FliS from Sphingomonadales is a flagellar secretion chaperone, one of a family that escorts flagellin before export. The site studied here was a largely helical surface, with hydrophobic side chains bordered by charged residues and loops, and its partner was a helical minibinder of 92 residues.

Target sequence: MYYAGNRSVAQSYGALDATSRVAAASPHELVAILFEQLLLRIDRAARCIDRGDIAAMLQSRAKASDILNALEESLDFERGGDISTALAIVYREASNCLNDARGEEAAAKLQAARDIISEVADAWTEIGKR

Starting binder sequence: KRGRIRDLLLYLYEEIQSANSPEQLRQLEEGEREAAEFEREYRRLKKESPAAARALAKREVEKHKRAWKRQGNAAALLIFIIFMVKAILLDD

Predicted structure:
């Protein structure tokens, strides 16, 4: 069964703005956008550390944490069982790295979170090619 | 480790692909209309009060999270994801 039957002419114009991409997105693309935004926020926080902008770093870190919390809330533990539990552990570990991204360890913890999420995002992309 | 993550994500992928019944497609269409209304109101509020716009986004995301947890079907999950993504993109 196919979800994209209601794509409009606006989809042909692509990126009129980023939220128009959501209206055109397949279910797989919707989740991919979440992973993209998560990685963007982590990378932004790392750049803020490089330039010494702690307030901007904290804001980007908080947004990344919000996305991870939402991803965890999207899991169905009743139907998914052990699989959903294992995904929640992965998301929670990435969240812990973000929360620990402070002081001298900030850059290293952001990189650790990025590594976890990048692996998940790469695997998600791989699944979509099938 | 890579294979394990792939197996975990395959389950989620199959769950969100299961929104193919006529009833769930109608539910998804209604959710998409609600998301468009949310976007318009967010943009209107952001002009006057970014804090009020963010508060609206938090309420709408929470509302659809609860609907997903209550209903447990793929359409409700997709609608929740749509609202999460729109809230993130609109805040930028």
């Amino acid at each position: 069964m196919y979800y994209a039957g209601n794509r409009s002419v606006a989809q042909s114009y692509g990126a009129l703005d980023a939220t128009s991409r959501v209206a055109a997105a397949s279910p797989h693309e919707l989740v991919a956008i979440l992973f993209e935004q998560l990685l963007l926020r982590i990378d932004r926080a790392a750049r803020c550390i490089d330039r010494g902008d702690i307030a901007a770093m904290l804001q980007s870190r908080a947004k990344a944490s919000d996305i991870l919390n939402a991803l965890e809330e999207s899991l169905d533990f009743e139907r998914g069982g052990d699989i959903s539990t294992a995904l929640a552990i992965v998301y929670r570990e990435a969240s812990n790295c973000l929360n620990d991204a402070r002081g001298e360890e900030a850059a290293a913890k952001l990189q650790a979170a990025r590594d976890i999420i990048s692996e998940v995002a790469d695997a998600w992309t791989e699944i979509g090619k099938r | 480790k890579r294979g394990r993550i792939r197996d975990l994500l395959l389950y989620l992928y199959e769950e969100i692909q299961s929104a193919n019944s006529p009833e769930q497609l109608r539910q998804l269409e209604e959710g998409e209309r609600e998301a468009a209304e949310f976007e318009r109101e967010y943009r209107r509020l952001k002009k006057e009060s970014p804090a009020a716009a963010r508060a609206l986004a938090k309420r709408e995301v929470e509302k659809h999270k609860r609907a997903w947890k209550r209903q447990g079907n793929a359409a409700a999950l997709l609608i929740f994801i749509i609202f999460m993504v729109k809230a993130i993109l609109l805040d930028d």

All structures and outcomes below are computed predictions, untested at the bench. Each step mutated the binder and was compared with the baseline, the best design up to that point.

## Step 1: V85M

Val85, in the binder's fourth helix, rested against FliS Val22, Ile33 and Leu34. With methionine there, predicted affinity fell. The longer chain also reached target Leu30, but neighbouring binder residues Met84 and Ile88 lost contacts, suggesting crowding.

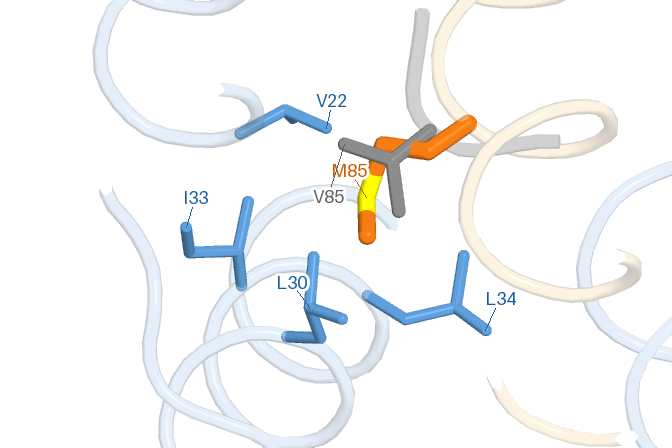
V85M, with the old side chain in gray, the new in orange, and FliS Val22, Leu30, Ile33 and Leu34 in blue. Dashes in these pictures mark polar contacts in a single prediction; the text goes by what most predictions agree on, which may be fewer bonds.

## Step 2: L8H

Leu8, in the first helix, lay against FliS Ile83, Ala86 and Leu87. Histidine left predicted affinity essentially unchanged and was not kept. It retained only the Ile83 contact, so leucine's additional packing apparently brought little net benefit.

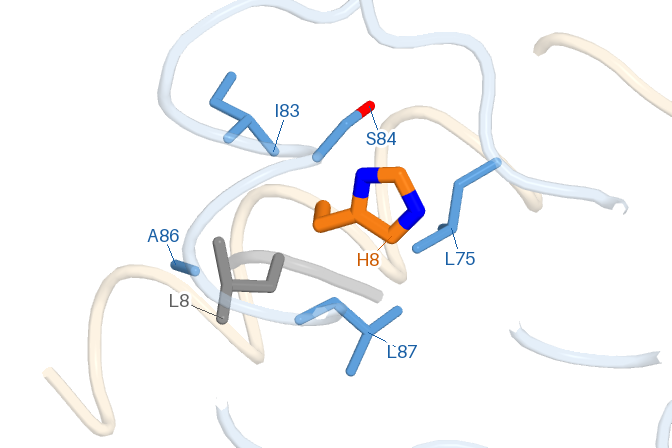
L8H beside FliS Ile83, Ala86 and Leu87.

## Step 3: R4A/I16G

In the first helix, Arg4 grazed FliS Ala86, while Ile16 met target Pro27 and Trp124. The double mutant greatly underperformed in silico. No reliable binding arrangement emerged; losing isoleucine's hydrophobic packing is a plausible but unisolated cause.

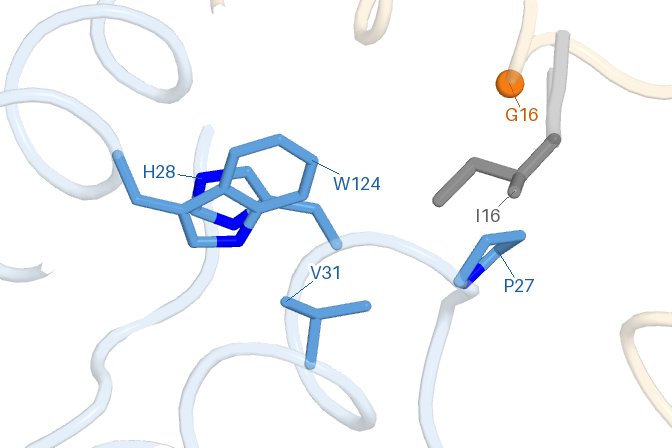
I16G near FliS Pro27 and Trp124.

## Step 4: Q17Y/W68K

Binder Gln17 brushed FliS Pro27 and His28. Trp68, in the third helix, covered target Ser74 and Asp76 and hydrogen-bonded to the Glu73 backbone. Predicted affinity fell sharply. The complex could not be modelled with confidence, perhaps for want of the tryptophan ring, though either mutation could be responsible.

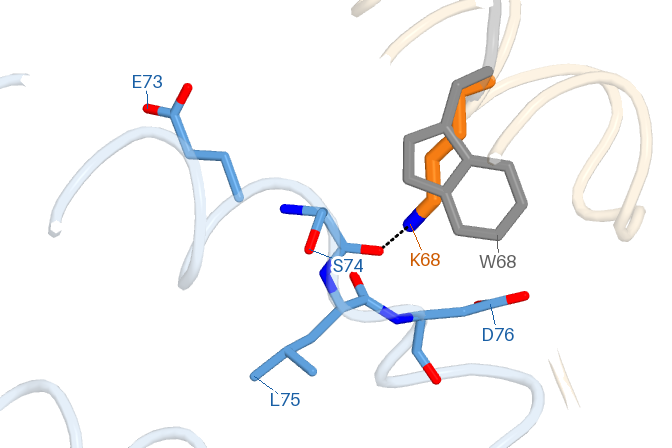
W68K alongside FliS Glu73, Ser74 and Asp76.

## Step 5: L8G

This mutation removed the leucine side chain facing FliS Ile83, Ala86 and Leu87. Predicted affinity rose sharply, and the variant became the baseline. Gly8 only skimmed Ile83 and Leu87, while binder Arg4 settled against Ala86. Removing bulk may have let the helix seat better, outweighing glycine's usual cost to helix stability.

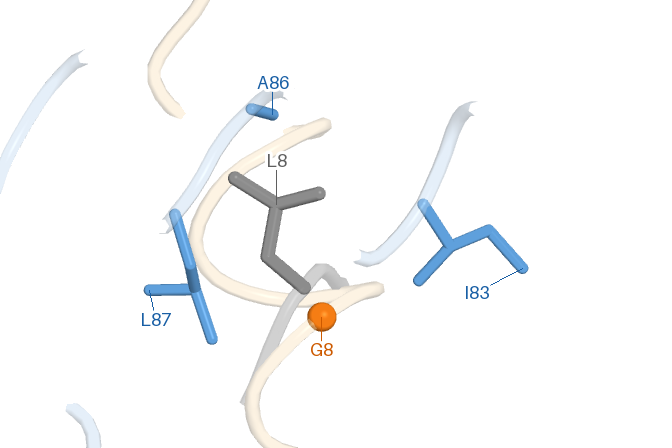
L8G opposite FliS Ile83, Ala86 and Leu87.

## Step 6: E15P/I16V

Binder Glu15 formed a salt bridge with FliS Arg79 near the like-charged Asp76, and Ile16 contacted target Pro27 and Trp124. The pair underperformed badly in silico. Pro15 made no lasting contact, and Val16 lost Trp124. Both losses may have mattered, as may proline's tendency to break helices.

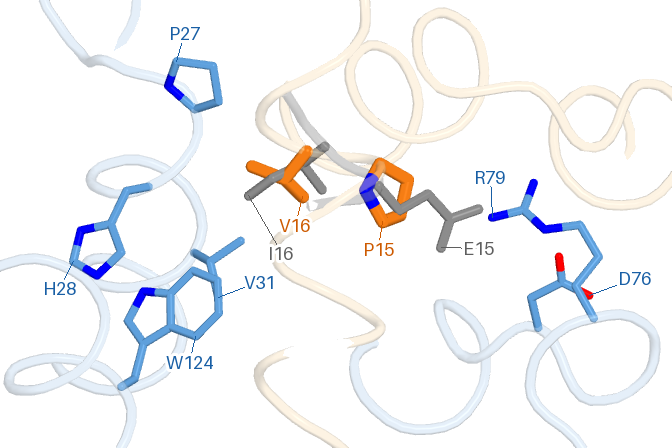
E15P/I16V with FliS Pro27, Asp76, Arg79 and Trp124.

## Step 7: L9F/G72D

Leu9, in the first helix, nestled among FliS Leu87, Val120, Ala123, Trp124 and Ile127. Gly72, in a binder loop, made a backbone hydrogen bond to target Arg79. A large fall in predicted affinity followed. Phe9 traded target Ile127 for Phe35, Asp72 lost the Arg79 bond, and hydrogen bonds to the FliS Glu73 backbone disappeared. Either the larger ring or the altered loop could have disturbed the fit.

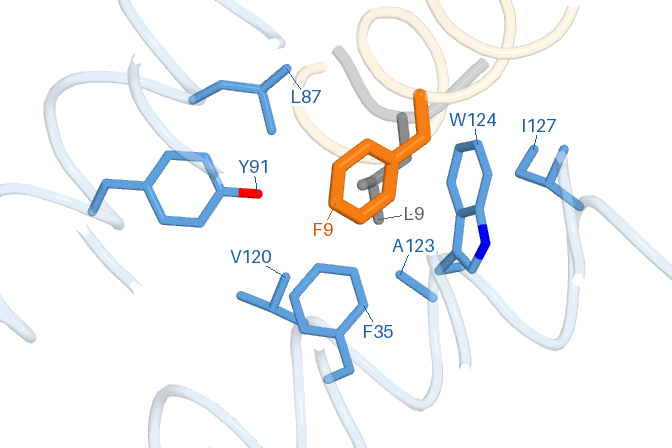
L9F among FliS Phe35, Leu87, Val120, Trp124 and Ile127.

## Step 8: G72Q/L90Y

Gly72 bonded to FliS Arg79, while Leu90, late in the fourth helix, lightly touched target Ala18. Predicted affinity dropped steeply. Gln72 preserved the backbone bond and Tyr90 grazed target Thr19, so the contacts do not explain the result.

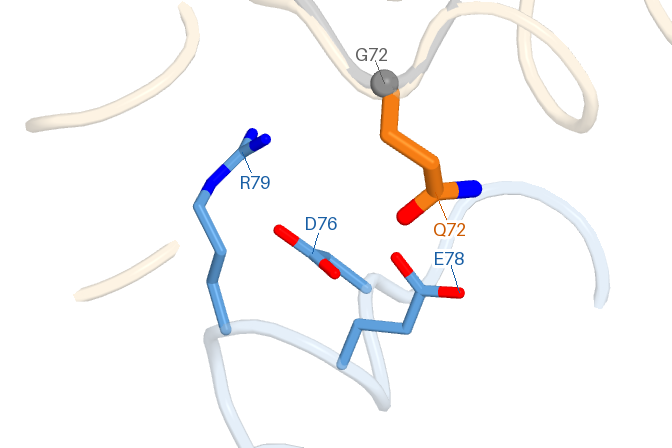
G72Q near FliS Asp76, Glu78 and Arg79.

## Step 9: L28F/D91L

Leu28, in the second helix, had no persistent target contact; Asp91, in the fourth, formed a salt bridge with FliS Lys63. This variant underperformed in silico. Phe28 found no partner and Leu91 merely brushed Lys63, making the lost charge pair the likelier cause.

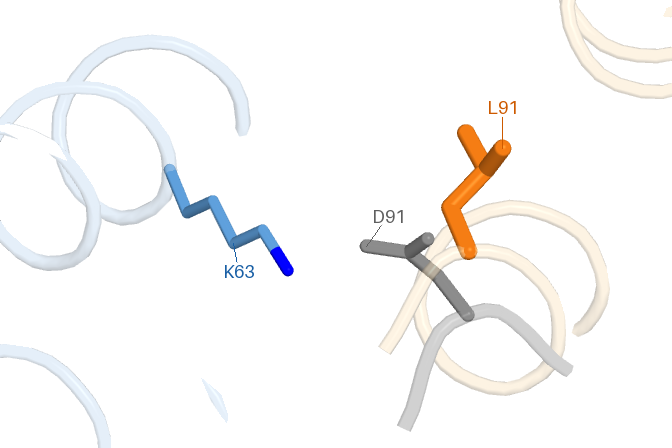
D91L beside FliS Lys63.

## Step 10: L78I/M84A

In the fourth helix, Leu78 leaned on FliS Pro27, and Met84 on target Leu34 and Ala70. The variant far outperformed the baseline in silico, and both mutations were carried forward with L8G. Ile78 kept its partner, Ala84 made only faint contact, and binder Phe80 now reached Ala70. Less bulk may have allowed a closer fit, although neither mutation was tested alone.

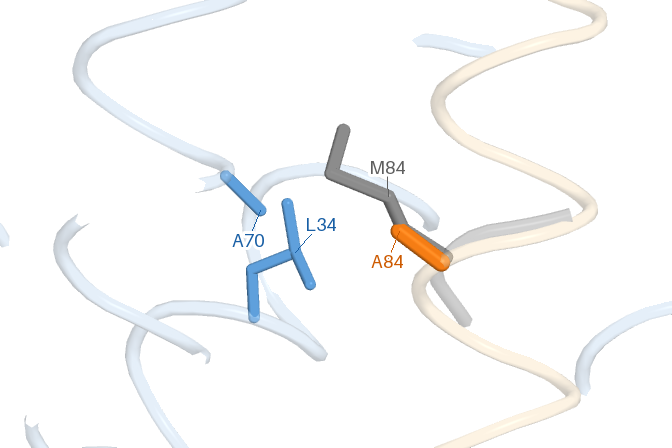
M84A facing FliS Leu34 and Ala70.

## Step 11: I82V

Ile82, also in the fourth helix, touched FliS Leu30. Valine performed about equally in silico, and the baseline stood. The contact survived, suggesting that isoleucine's extra carbon was dispensable.

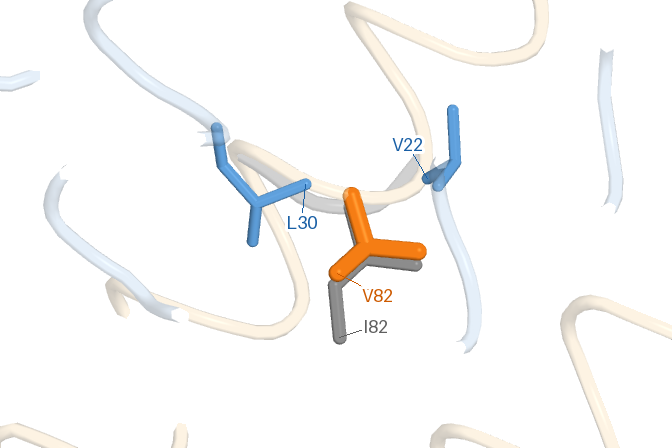
I82V near FliS Val22 and Leu30.

## Step 12: W68Y

Binder Trp68 lay across FliS Ser74 and Asp76 and bonded to the Glu73 backbone. Predicted affinity held steady with tyrosine, so tryptophan stayed. Tyr68 rested on Ser74 and bonded to that residue's backbone instead. An aromatic ring with a hydrogen-bond donor seemed sufficient.

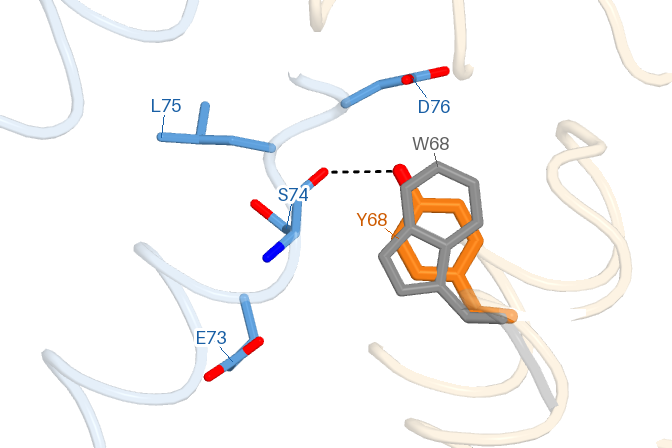
W68Y alongside FliS Glu73, Ser74 and Asp76.

## Step 13: G8F

Binder Gly8 made glancing contact with FliS Ile83 and Leu87. With phenylalanine, predicted affinity fell a long way. The ring engaged target Leu75, Phe77, Ile83, Ser84 and Leu87, but binder Leu9 lost its hold on Leu87. Despite its many contacts, the ring probably acted as a wedge beneath the helix.

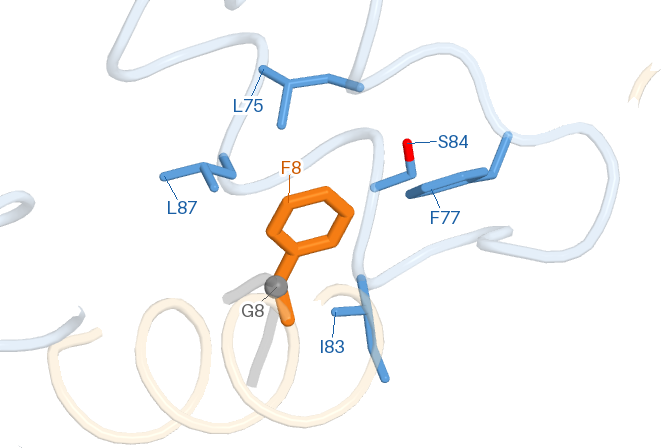
G8F among FliS Leu75, Phe77, Ile83, Ser84 and Leu87.

## Step 14: L12Q/L77E

Leu12, in the first helix, pressed against FliS Val31 and Trp124, and Leu77, in the fourth, against target Ser74. The mutant underperformed heavily in silico. The binder shifted, with Gln12 hydrogen-bonding to Ser74 and Glu77 scarcely reaching it. The polar bond apparently could not repay the lost hydrophobic packing.

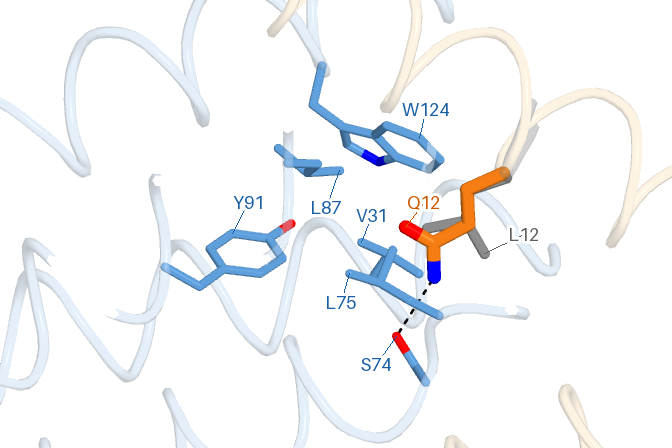
L12Q with FliS Val31, Ser74 and Trp124.

## Step 15: E15G/I81R

Binder Glu15 sat near FliS Asp76, while Ile81, in the fourth helix, contacted target Leu30. Predicted affinity fell markedly. Gly15 had no stable partner; Arg81 stretched across target Leu30 and Val31 to hydrogen-bond with Ser74, and binder Leu12 lost FliS Trp124. A charge in hydrophobic surroundings, a helix loosened by glycine, or both could account for this.

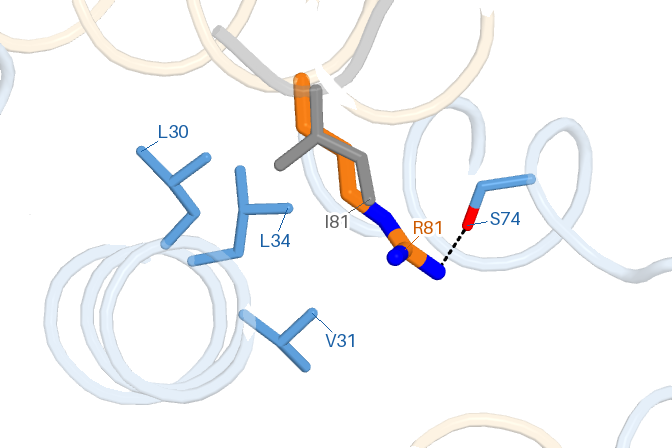
I81R near FliS Leu30, Val31 and Ser74.

## Step 16: L12Q/Y13T

These first-helix neighbours shared FliS Trp124, with Leu12 also touching target Val31, and Tyr13 target His28 and Ile127. The result was a large fall in predicted affinity. Gln12 again exchanged its packing for a bond to FliS Ser74, and Thr13 lost His28. The parallel with step 14 casts suspicion on L12Q without isolating it.

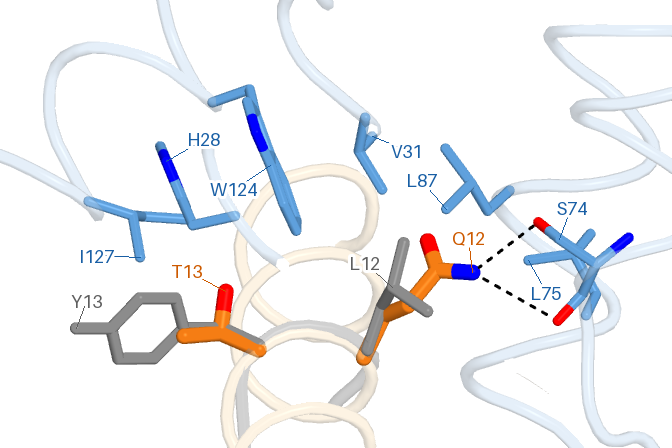
L12Q/Y13T with FliS His28, Val31, Ser74, Trp124 and Ile127.

## Step 17: I16L

Binder Ile16 spanned FliS Pro27 and Trp124. Leucine roughly matched it in silico and was not adopted. Unlike valine, it kept both contacts, suggesting that reach mattered more than branching.

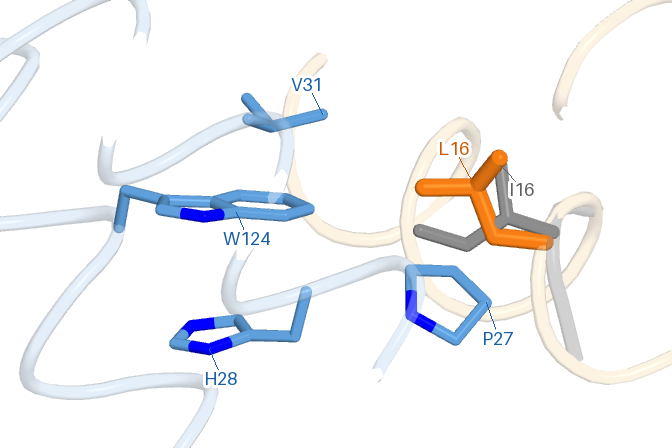
I16L beside FliS Pro27 and Trp124.

## Step 18: K1M/I88L

The binder's N-terminal Lys1 paired with FliS Glu93. Ile88, in the fourth helix, lay against target Gln37 and Ile67 and made a backbone hydrogen bond to Arg41. Predicted affinity fell. Met1 lost the salt bridge, and Leu88 kept the packing without the hydrogen bond; either polar loss may have contributed.

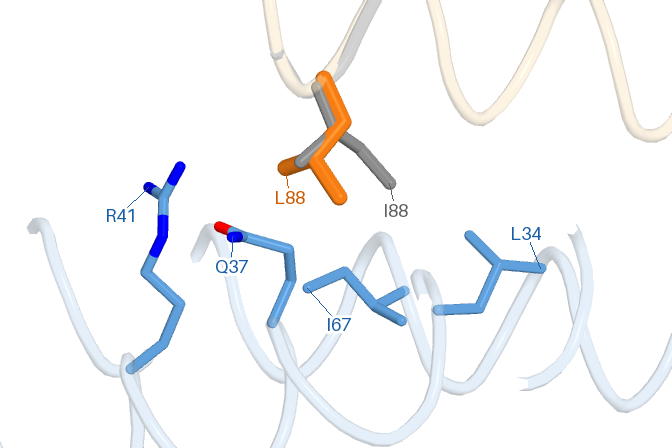
I88L near FliS Gln37, Arg41 and Ile67.

## Step 19: W68S/V85F

Binder Trp68 engaged FliS Glu73, Ser74 and Asp76, while Val85 sat against target Val22, Ile33 and Leu34. In silico, the variant underperformed by a wide margin. Ser68 made no sustained contact, and Phe85 took over target Gln37 from binder Ile88. Lost packing at one position and crowding at the other are both plausible causes.

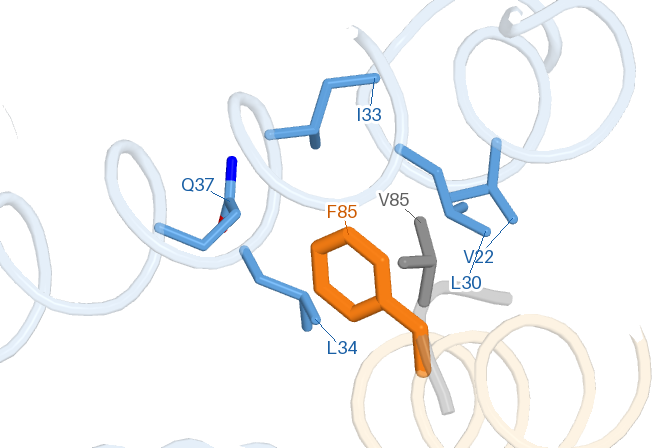
V85F among FliS Val22, Ile33, Leu34 and Gln37.

## What FliS asks of a binder

The best design came from step 10. It carried L8G/L78I/M84A and far outperformed the starting binder in silico, with a confidently modelled interface.

Final binder sequence: KRGRIRDGLLYLYEEIQSANSPEQLRQLEEGEREAAEFEREYRRLKKESPAAARALAKREVEKHKRAWKRQGNAAALIIFIIFAVKAILLDD

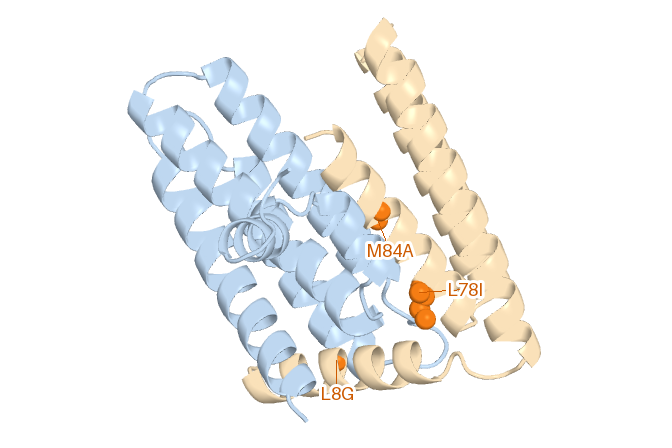
The final complex, with FliS in pale blue, the binder in pale orange and the L8G/L78I/M84A positions as orange spheres.

The predictions favored an interface carried by two hydrophobic helical faces. On the first helix, Leu9, Leu12, Tyr13 and isoleucine or leucine at 16 gathered around FliS Trp124. On the fourth, Ile78, Ile81, isoleucine or valine at 82, a compact Val85 and Ile88 covered the target from Val22 to Gln37. Beside these faces, the models favored a hydrogen-bonding aromatic at binder position 68 and, on evidence from paired mutations only, Gly72 and the charges of Lys1 and Asp91.

Small residues also had a place: glycine was preferred at position 8, as was alanine at 84 in company with Ile78. The predictions argued against bulk at 8 or 85 and, less directly, against polar residues at 12 or 81, proline at 15 and shorter side chains at 16. Added contacts tended not to help when they cost neighbouring residues their own.